The target is a replication-relaxation protein from Bacillaceae.

Target sequence: MKATLAKKQRHESILLSLKKLGYLSRSQIQRLHRLKSDRNANRVLAGMGEYLSSARLGEKIYYLNAAGREQVGCDHPLKRSGQIEHCVMRNDVYIARGCPTTWQAEVKLMVPGEVSVIADALYSMGGVYHIIEVDNTQKMAANRAKMGRYRTLIALGVFEKPPKFIWLTTTEYRRRQLAKLCENLNAYIYTVSDIK

Starting minibinder: QNYSEKDYKDGADVLLKVFYDMDSEDKKWLKEFLEKLSKGELSEEEQKKYVEELKRRSNHEEAKISMQFMPAAFIAEAALILYEILKKQ

In silico complex, binder last:
Amino acid sequence: MKATLAKKQRHESILLSLKKLGYLSRSQIQRLHRLKSDRNANRVLAGMGEYLSSARLGEKIYYLNAAGREQVGCDHPLKRSGQIEHCVMRNDVYIARGCPTTWQAEVKLMVPGEVSVIADALYSMGGVYHIIEVDNTQKMAANRAKMGRYRTLIALGVFEKPPKFIWLTTTEYRRRQLAKLCENLNAYIYTVSDIK
Amino acid sequence: QNYSEKDYKDGADVLLKVFYDMDSEDKKWLKEFLEKLSKGELSEEEQKKYVEELKRRSNHEEAKISMQFMPAAFIAEAALILYEILKKQ
């Protein structure tokens, strides 16, 4: 049946998105895979229960269970800890930036003996690295220390071209604080209201 | 150079992501390197050759950014940690 083939292709496509992105809300899956109405998206995802687990954080959040990981050859360990909410916010940036094909999550950048930092995500476009940082409930002092490590990387010549920083935060107050931390850098700071 | 245990663990984390992003042929090559290295079967010069080949096979963003500043001896020590990680899987 040709409708059954299309259904299998959709299911596999959703599983591959979860392999790449870890945690996705129903609305994110709905947008990524064009599942039309909320009711239809819920119906499709309910029919995939053999491969999916979920958690509720306001909206229902999906991730691969063991069967789902086996189905798509996901041999990566589950991402390091960190709140599911933080991962969902990071994935909002992925979607807002047009699903860059070079997108990588939790990228460690280091110069041995000098500096180490984990970017929430990173992608390359036009030879320019785009460094993604998500600020949910972090202390601003931690954000300051992180930007200090990025400034050290830049000073050490790690990047051939100046990188672009993309921060996603929750409030206008926090945006203003992050703007100060990113002074004289090529940085763009958005709130969740900016990107929905 | 005076590298900490954290530096070597961080280096191993970089190599682990490189491994996961490799195709099956490159993964097989890397496993052979790690096994020979763990058994002490490689001279210092042979280790340098393997490290240069690893850099050539590592065409990933983390490799482009971080490995350019990793001396061969550092990569070899980080690779031993990677071997132990992969053995446990």

All structures and binding effects described here are computed predictions, not measurements.

The Y20S+F69N mutant is predicted to underperform the starting design. Binder Y20 rests against target H76, while F69 lies on target V111 and V158. Serine makes no lasting contact and asparagine keeps only V111. Lost aromatic packing is the likely cost, though neither substitution can be singled out.

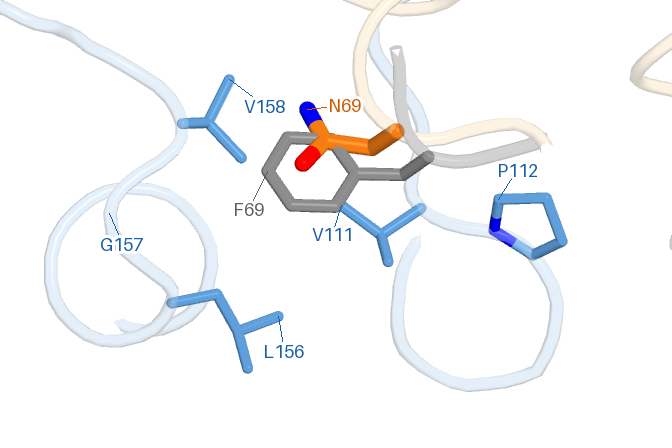
F69N near target V111 and V158, with the old side chain gray, the new one orange and target residues blue. Dashes in these pictures mark polar contacts in a single prediction; a bond that most other predictions lack is treated as absent in the text.

With S66V installed, the starting design is expected to become a far inferior binder. S66, in binder helix 4, hydrogen-bonds to the backbone of target M110. Valine replaces the hydroxyl with branched, nonpolar bulk, probably a poor match for backbone groups, and the mutant cannot be placed reliably on the target.

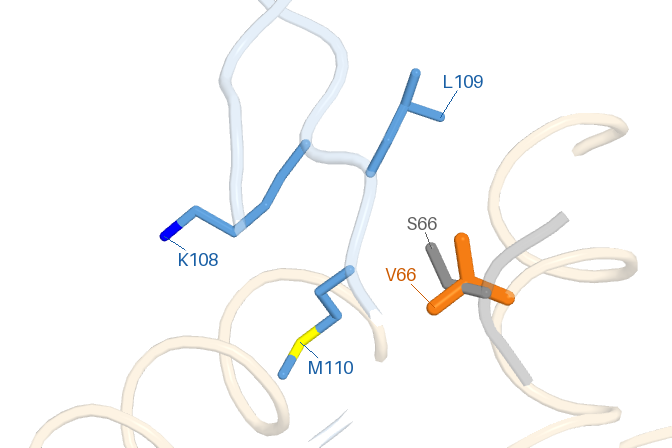
S66V overlaid on the earlier design's pose, beside target K108, L109 and M110.

The Y20K+S66V mutant should bind far less avidly than the starting design. Again no dependable bound arrangement emerges. Since S66V alone has this effect, the result says little about lysine at binder position 20.

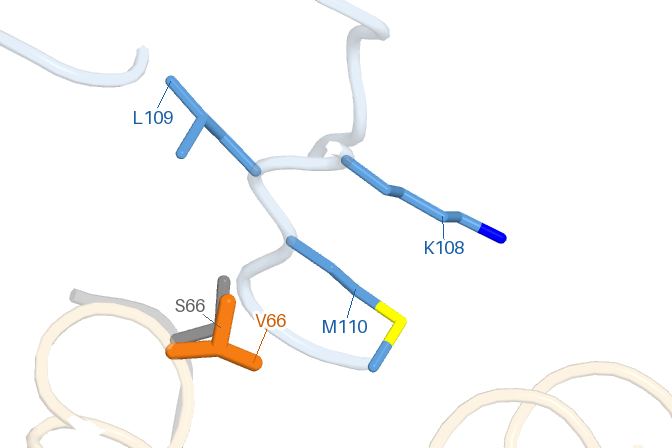
S66V beside target K108, L109 and M110.

I65L raises predicted affinity, and this mutant becomes the best design so far. In binder helix 4, isoleucine meets a hydrophobic patch of target L109, L122, Y129 and V158. Leucine exchanges L122 for F159, and neighboring binder S66 now packs against target M110. Branching farther from the backbone may suit this patch better.

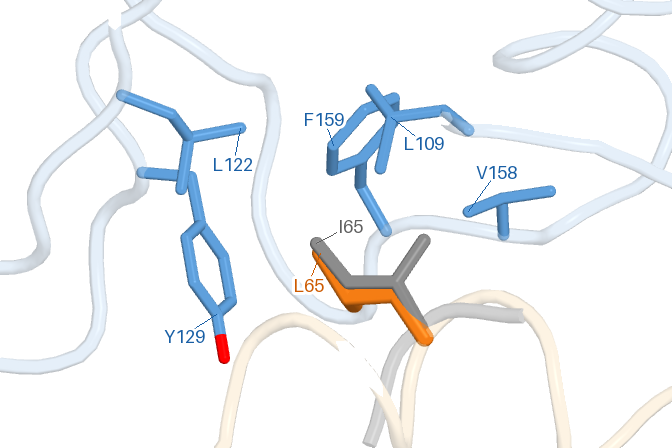
I65L among target L109, L122, Y129, V158 and F159.

In modelled binding, D13W+F74W falls far short of the best design so far. Binder D13 forms a salt bridge with target K108, whereas W13 touches target L78 instead. W74 keeps target P112 and adds M110, but binder D7 and D10 lose hydrogen bonds. The added bulk apparently cannot repay the lost polar contacts of helix 1.

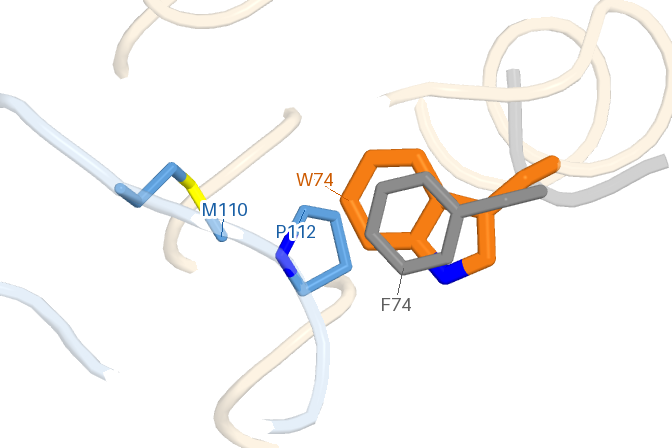
F74W beside target M110 and P112.

With K17Q+K27R installed, the design should prove a superior binder, and both substitutions are carried forward with I65L. Binder K17 hydrogen-bonds to the target backbone at A105, and glutamine does so at E106. In helix 2, K27 has no regular partner, while arginine forms a salt bridge with target D75. Either change, or both, could supply the gain.

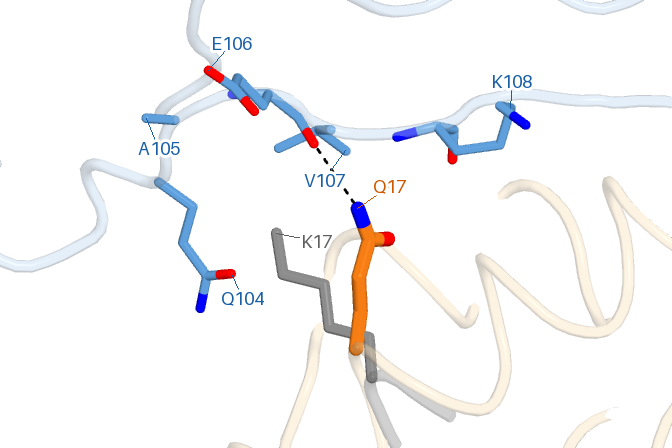
K17Q alongside target Q104 through K108.

The K6L mutant should bind less avidly than the best design so far. Binder K6, in helix 1, only grazes target S116, and leucine makes no persistent contact. Binder F74 also slips off target M110, but these small changes do not clearly explain the result.

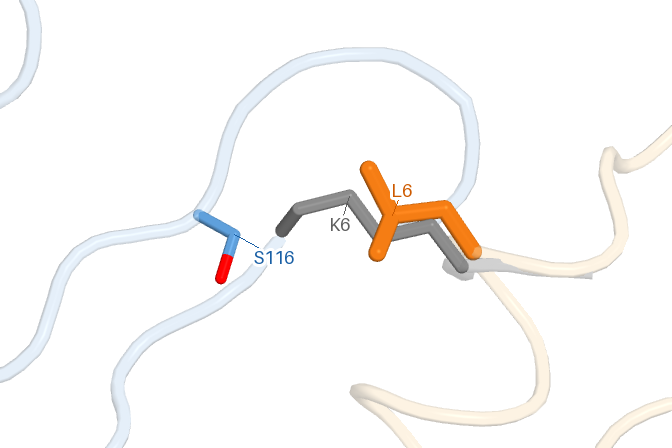
K6L near target S116.

M70R sharply lowers predicted affinity. Binder M70 sits in a loop and lies against target M110 and P112. With arginine, the model finds no convincing placement for the binder, plausibly because a charged group is costly to bury on this nonpolar surface.

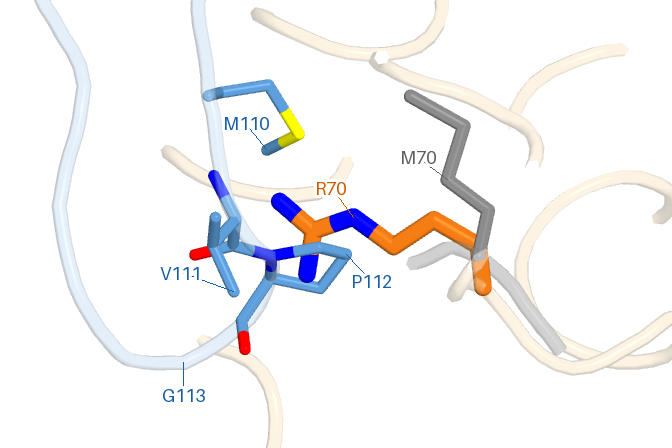
M70R overlaid on the earlier design's pose, beside target M110 through G113.

The L65I mutant, which restores the starting residue, is predicted to underperform the best design so far by a wide margin. Both isomers touch target L109, Y129, V158 and F159 here, so the partners alone do not explain the gap. The result agrees with the earlier preference for leucine and suggests a difference in fit.

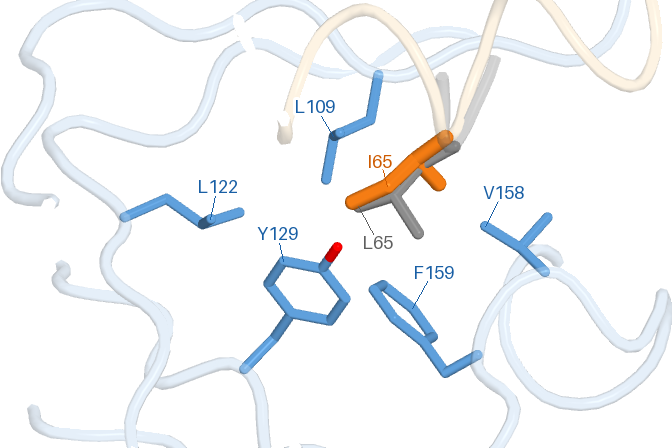
L65I among target L109, L122, Y129, V158 and F159.

With Q68L in place, the design is expected to be a much poorer binder. Q68, in binder helix 4, hydrogen-bonds to the backbone of target V158. Leucine cannot make that bond and finds no stable packing in return. Although V158 is hydrophobic, what it offers this position seems to be its polar backbone.

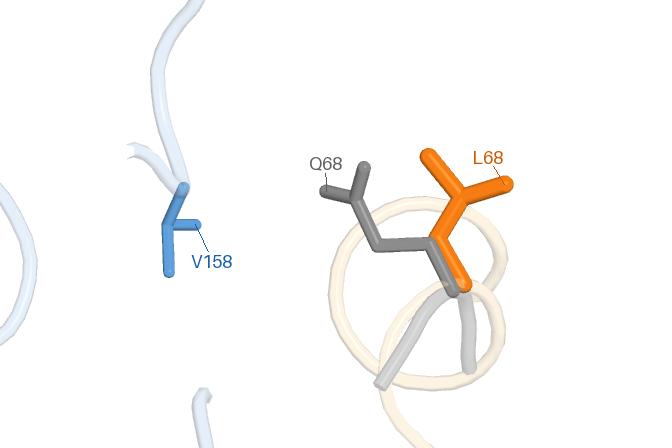
Q68L near target V158.

The D10K mutant should bind far less avidly than the best design so far. Binder D10 forms a salt bridge with target K108, touches M110 and hydrogen-bonds to S116. Lysine keeps the M110 and S116 contacts but loses K108, and the bridge from binder D13 goes too. Repulsion between the lysines is a likely cause.

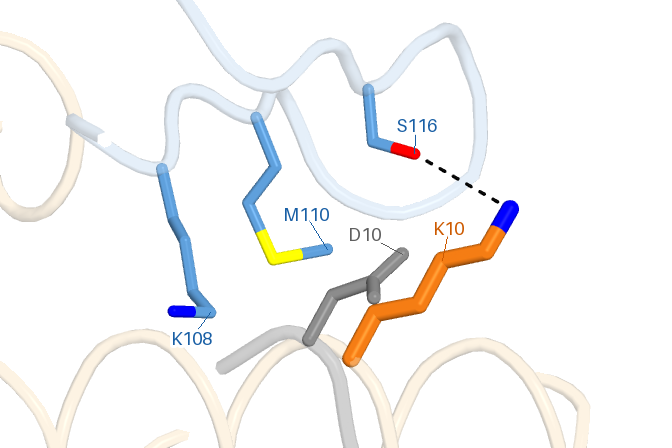
D10K beside target K108, M110 and S116.

E62G raises computed affinity and joins I65L+K17Q+K27R in the best design so far. Binder E62, in helix 4, lies against target Q104, V107 and L122. Glycine gives up that packing, but the binder backbone at positions 61 and 62 now hydrogen-bonds to Q104, and binder H60 reaches V107. Removing a carboxylate from partly nonpolar surroundings may let the helix settle more favorably.

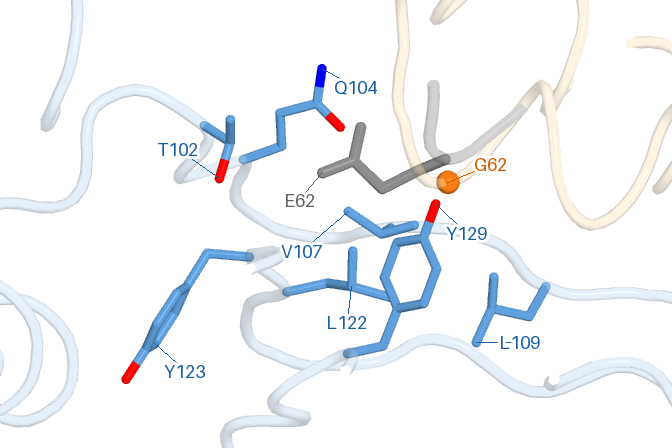
E62G with nearby target residues including Q104, V107 and L122.

The predicted binding of D10E+F74P trails far behind the best design so far. Binder E10 retains the negative charge yet loses the salt bridge to target K108, suggesting that length matters too. P74 loses phenylalanine's contact with target P112 and may distort binder helix 5. The share of each substitution is unresolved.

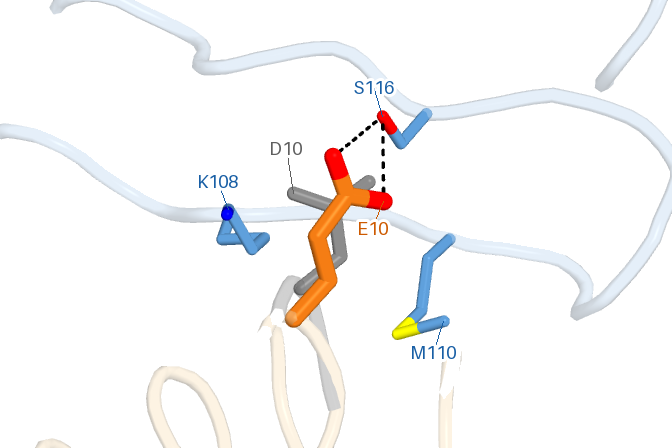
D10E beside target K108, M110 and S116.

With V14N installed, the design should prove an inferior binder. V14, in binder helix 1, nestles against target K108 and M110. Asparagine trades this packing for a hydrogen bond to the K108 backbone, while binder G62 loses its bond to target Q104. The new polar contact seems worth less than the nonpolar fit it replaces.

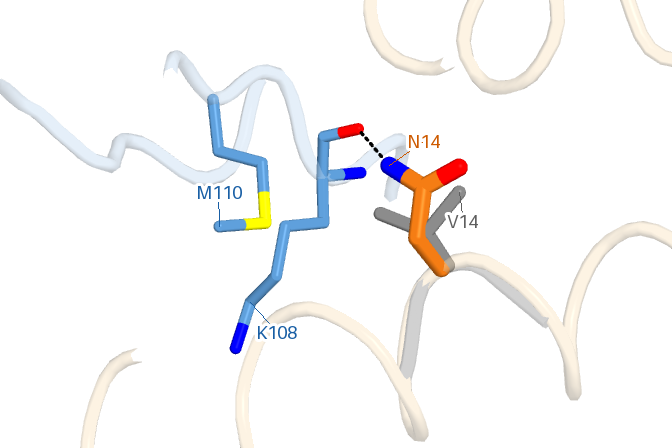
V14N beside target K108 and M110.

The G11T+F74N mutant should bind less avidly than the best design so far. Binder position 11 only brushes target M110 as either glycine or threonine, whereas N74 loses the ring's contact with target P112. That loss is a plausible cause, but binder D10 and G62 also lose hydrogen bonds, and threonine may contribute.

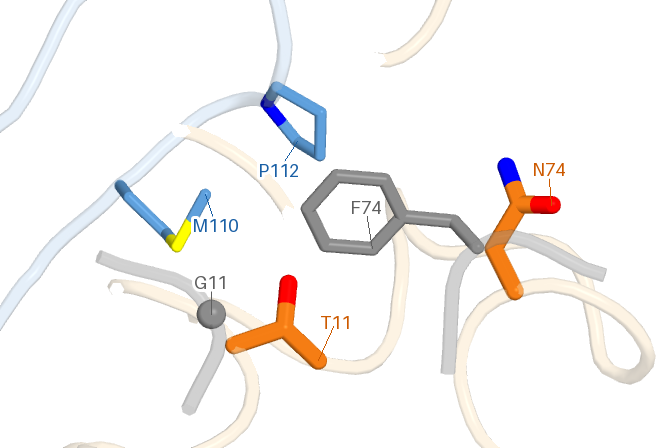
F74N and G11T near target M110 and P112.

Q17Y+L65Y greatly lowers predicted affinity. Binder Q17 hydrogen-bonds to the target backbone at E106 and K108, while Y17 leans on target L78 instead. Y65 keeps only target Y129 from leucine's hydrophobic patch, and binder V14 loses its packing. One or both rings may be too large for their sites.

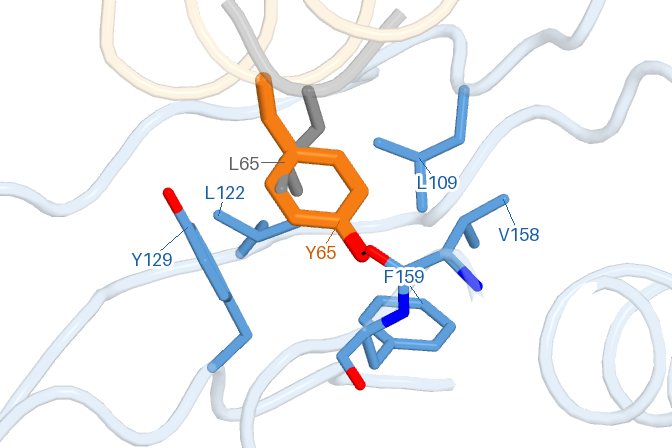
L65Y among target L109, L122, Y129, V158 and F159.

The Q17R mutant is predicted to underperform the best design so far. Arginine keeps the hydrogen bond to the backbone of target E106 but loses the one to K108, and binder G62 lets go of target Q104. Glutamine's amide can both donate and accept hydrogen bonds, which may explain why it suits this stretch of backbone.

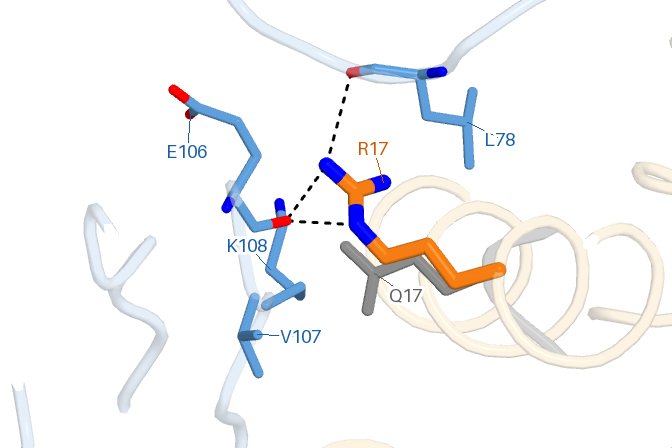
Q17R near target L78, E106, V107 and K108.

The best design overall is K17Q+K27R+E62G+I65L, which has a confidently modelled interface and is predicted to bind far better than the starting design.

Final sequence: QNYSEKDYKDGADVLLQVFYDMDSEDRKWLKEFLEKLSKGELSEEEQKKYVEELKRRSNHEGAKLSMQFMPAAFIAEAALILYEILKKQ

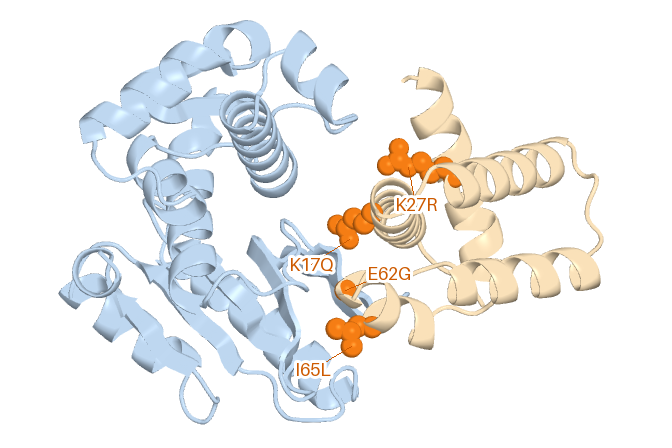
The final complex, with the target pale blue, the binder pale orange and side chains that differ from the start as orange spheres.

The predictions favor a binder that grips target residues 104 to 113 through both backbone and side chains. In binder helix 1, that means aspartates at 10 and 13 facing target K108, a compact nonpolar residue at 14 and glutamine at 17 for the target backbone. Lysine is preferred to leucine at 6. Arginine at 27 reaches target D75, though its benefit is seen only together with Q17.

In binder helix 4, they favor glycine at 62 beside target Q104, leucine at 65 in the hydrophobic patch, and serine at 66 and glutamine at 68 for the backbone of target M110 and V158. Binder F69, M70 and F74 cover the nonpolar surface of target M110, V111 and P112, and binder Y20 covers target H76, although these aromatic residues are changed only in pairs of substitutions. The predictions disfavor positive charge at binder positions 10 and 70, nonpolar replacements at 66 and 68, isoleucine at 65, and combinations that strip away the existing rings or introduce bulky ones at 13, 17 and 65.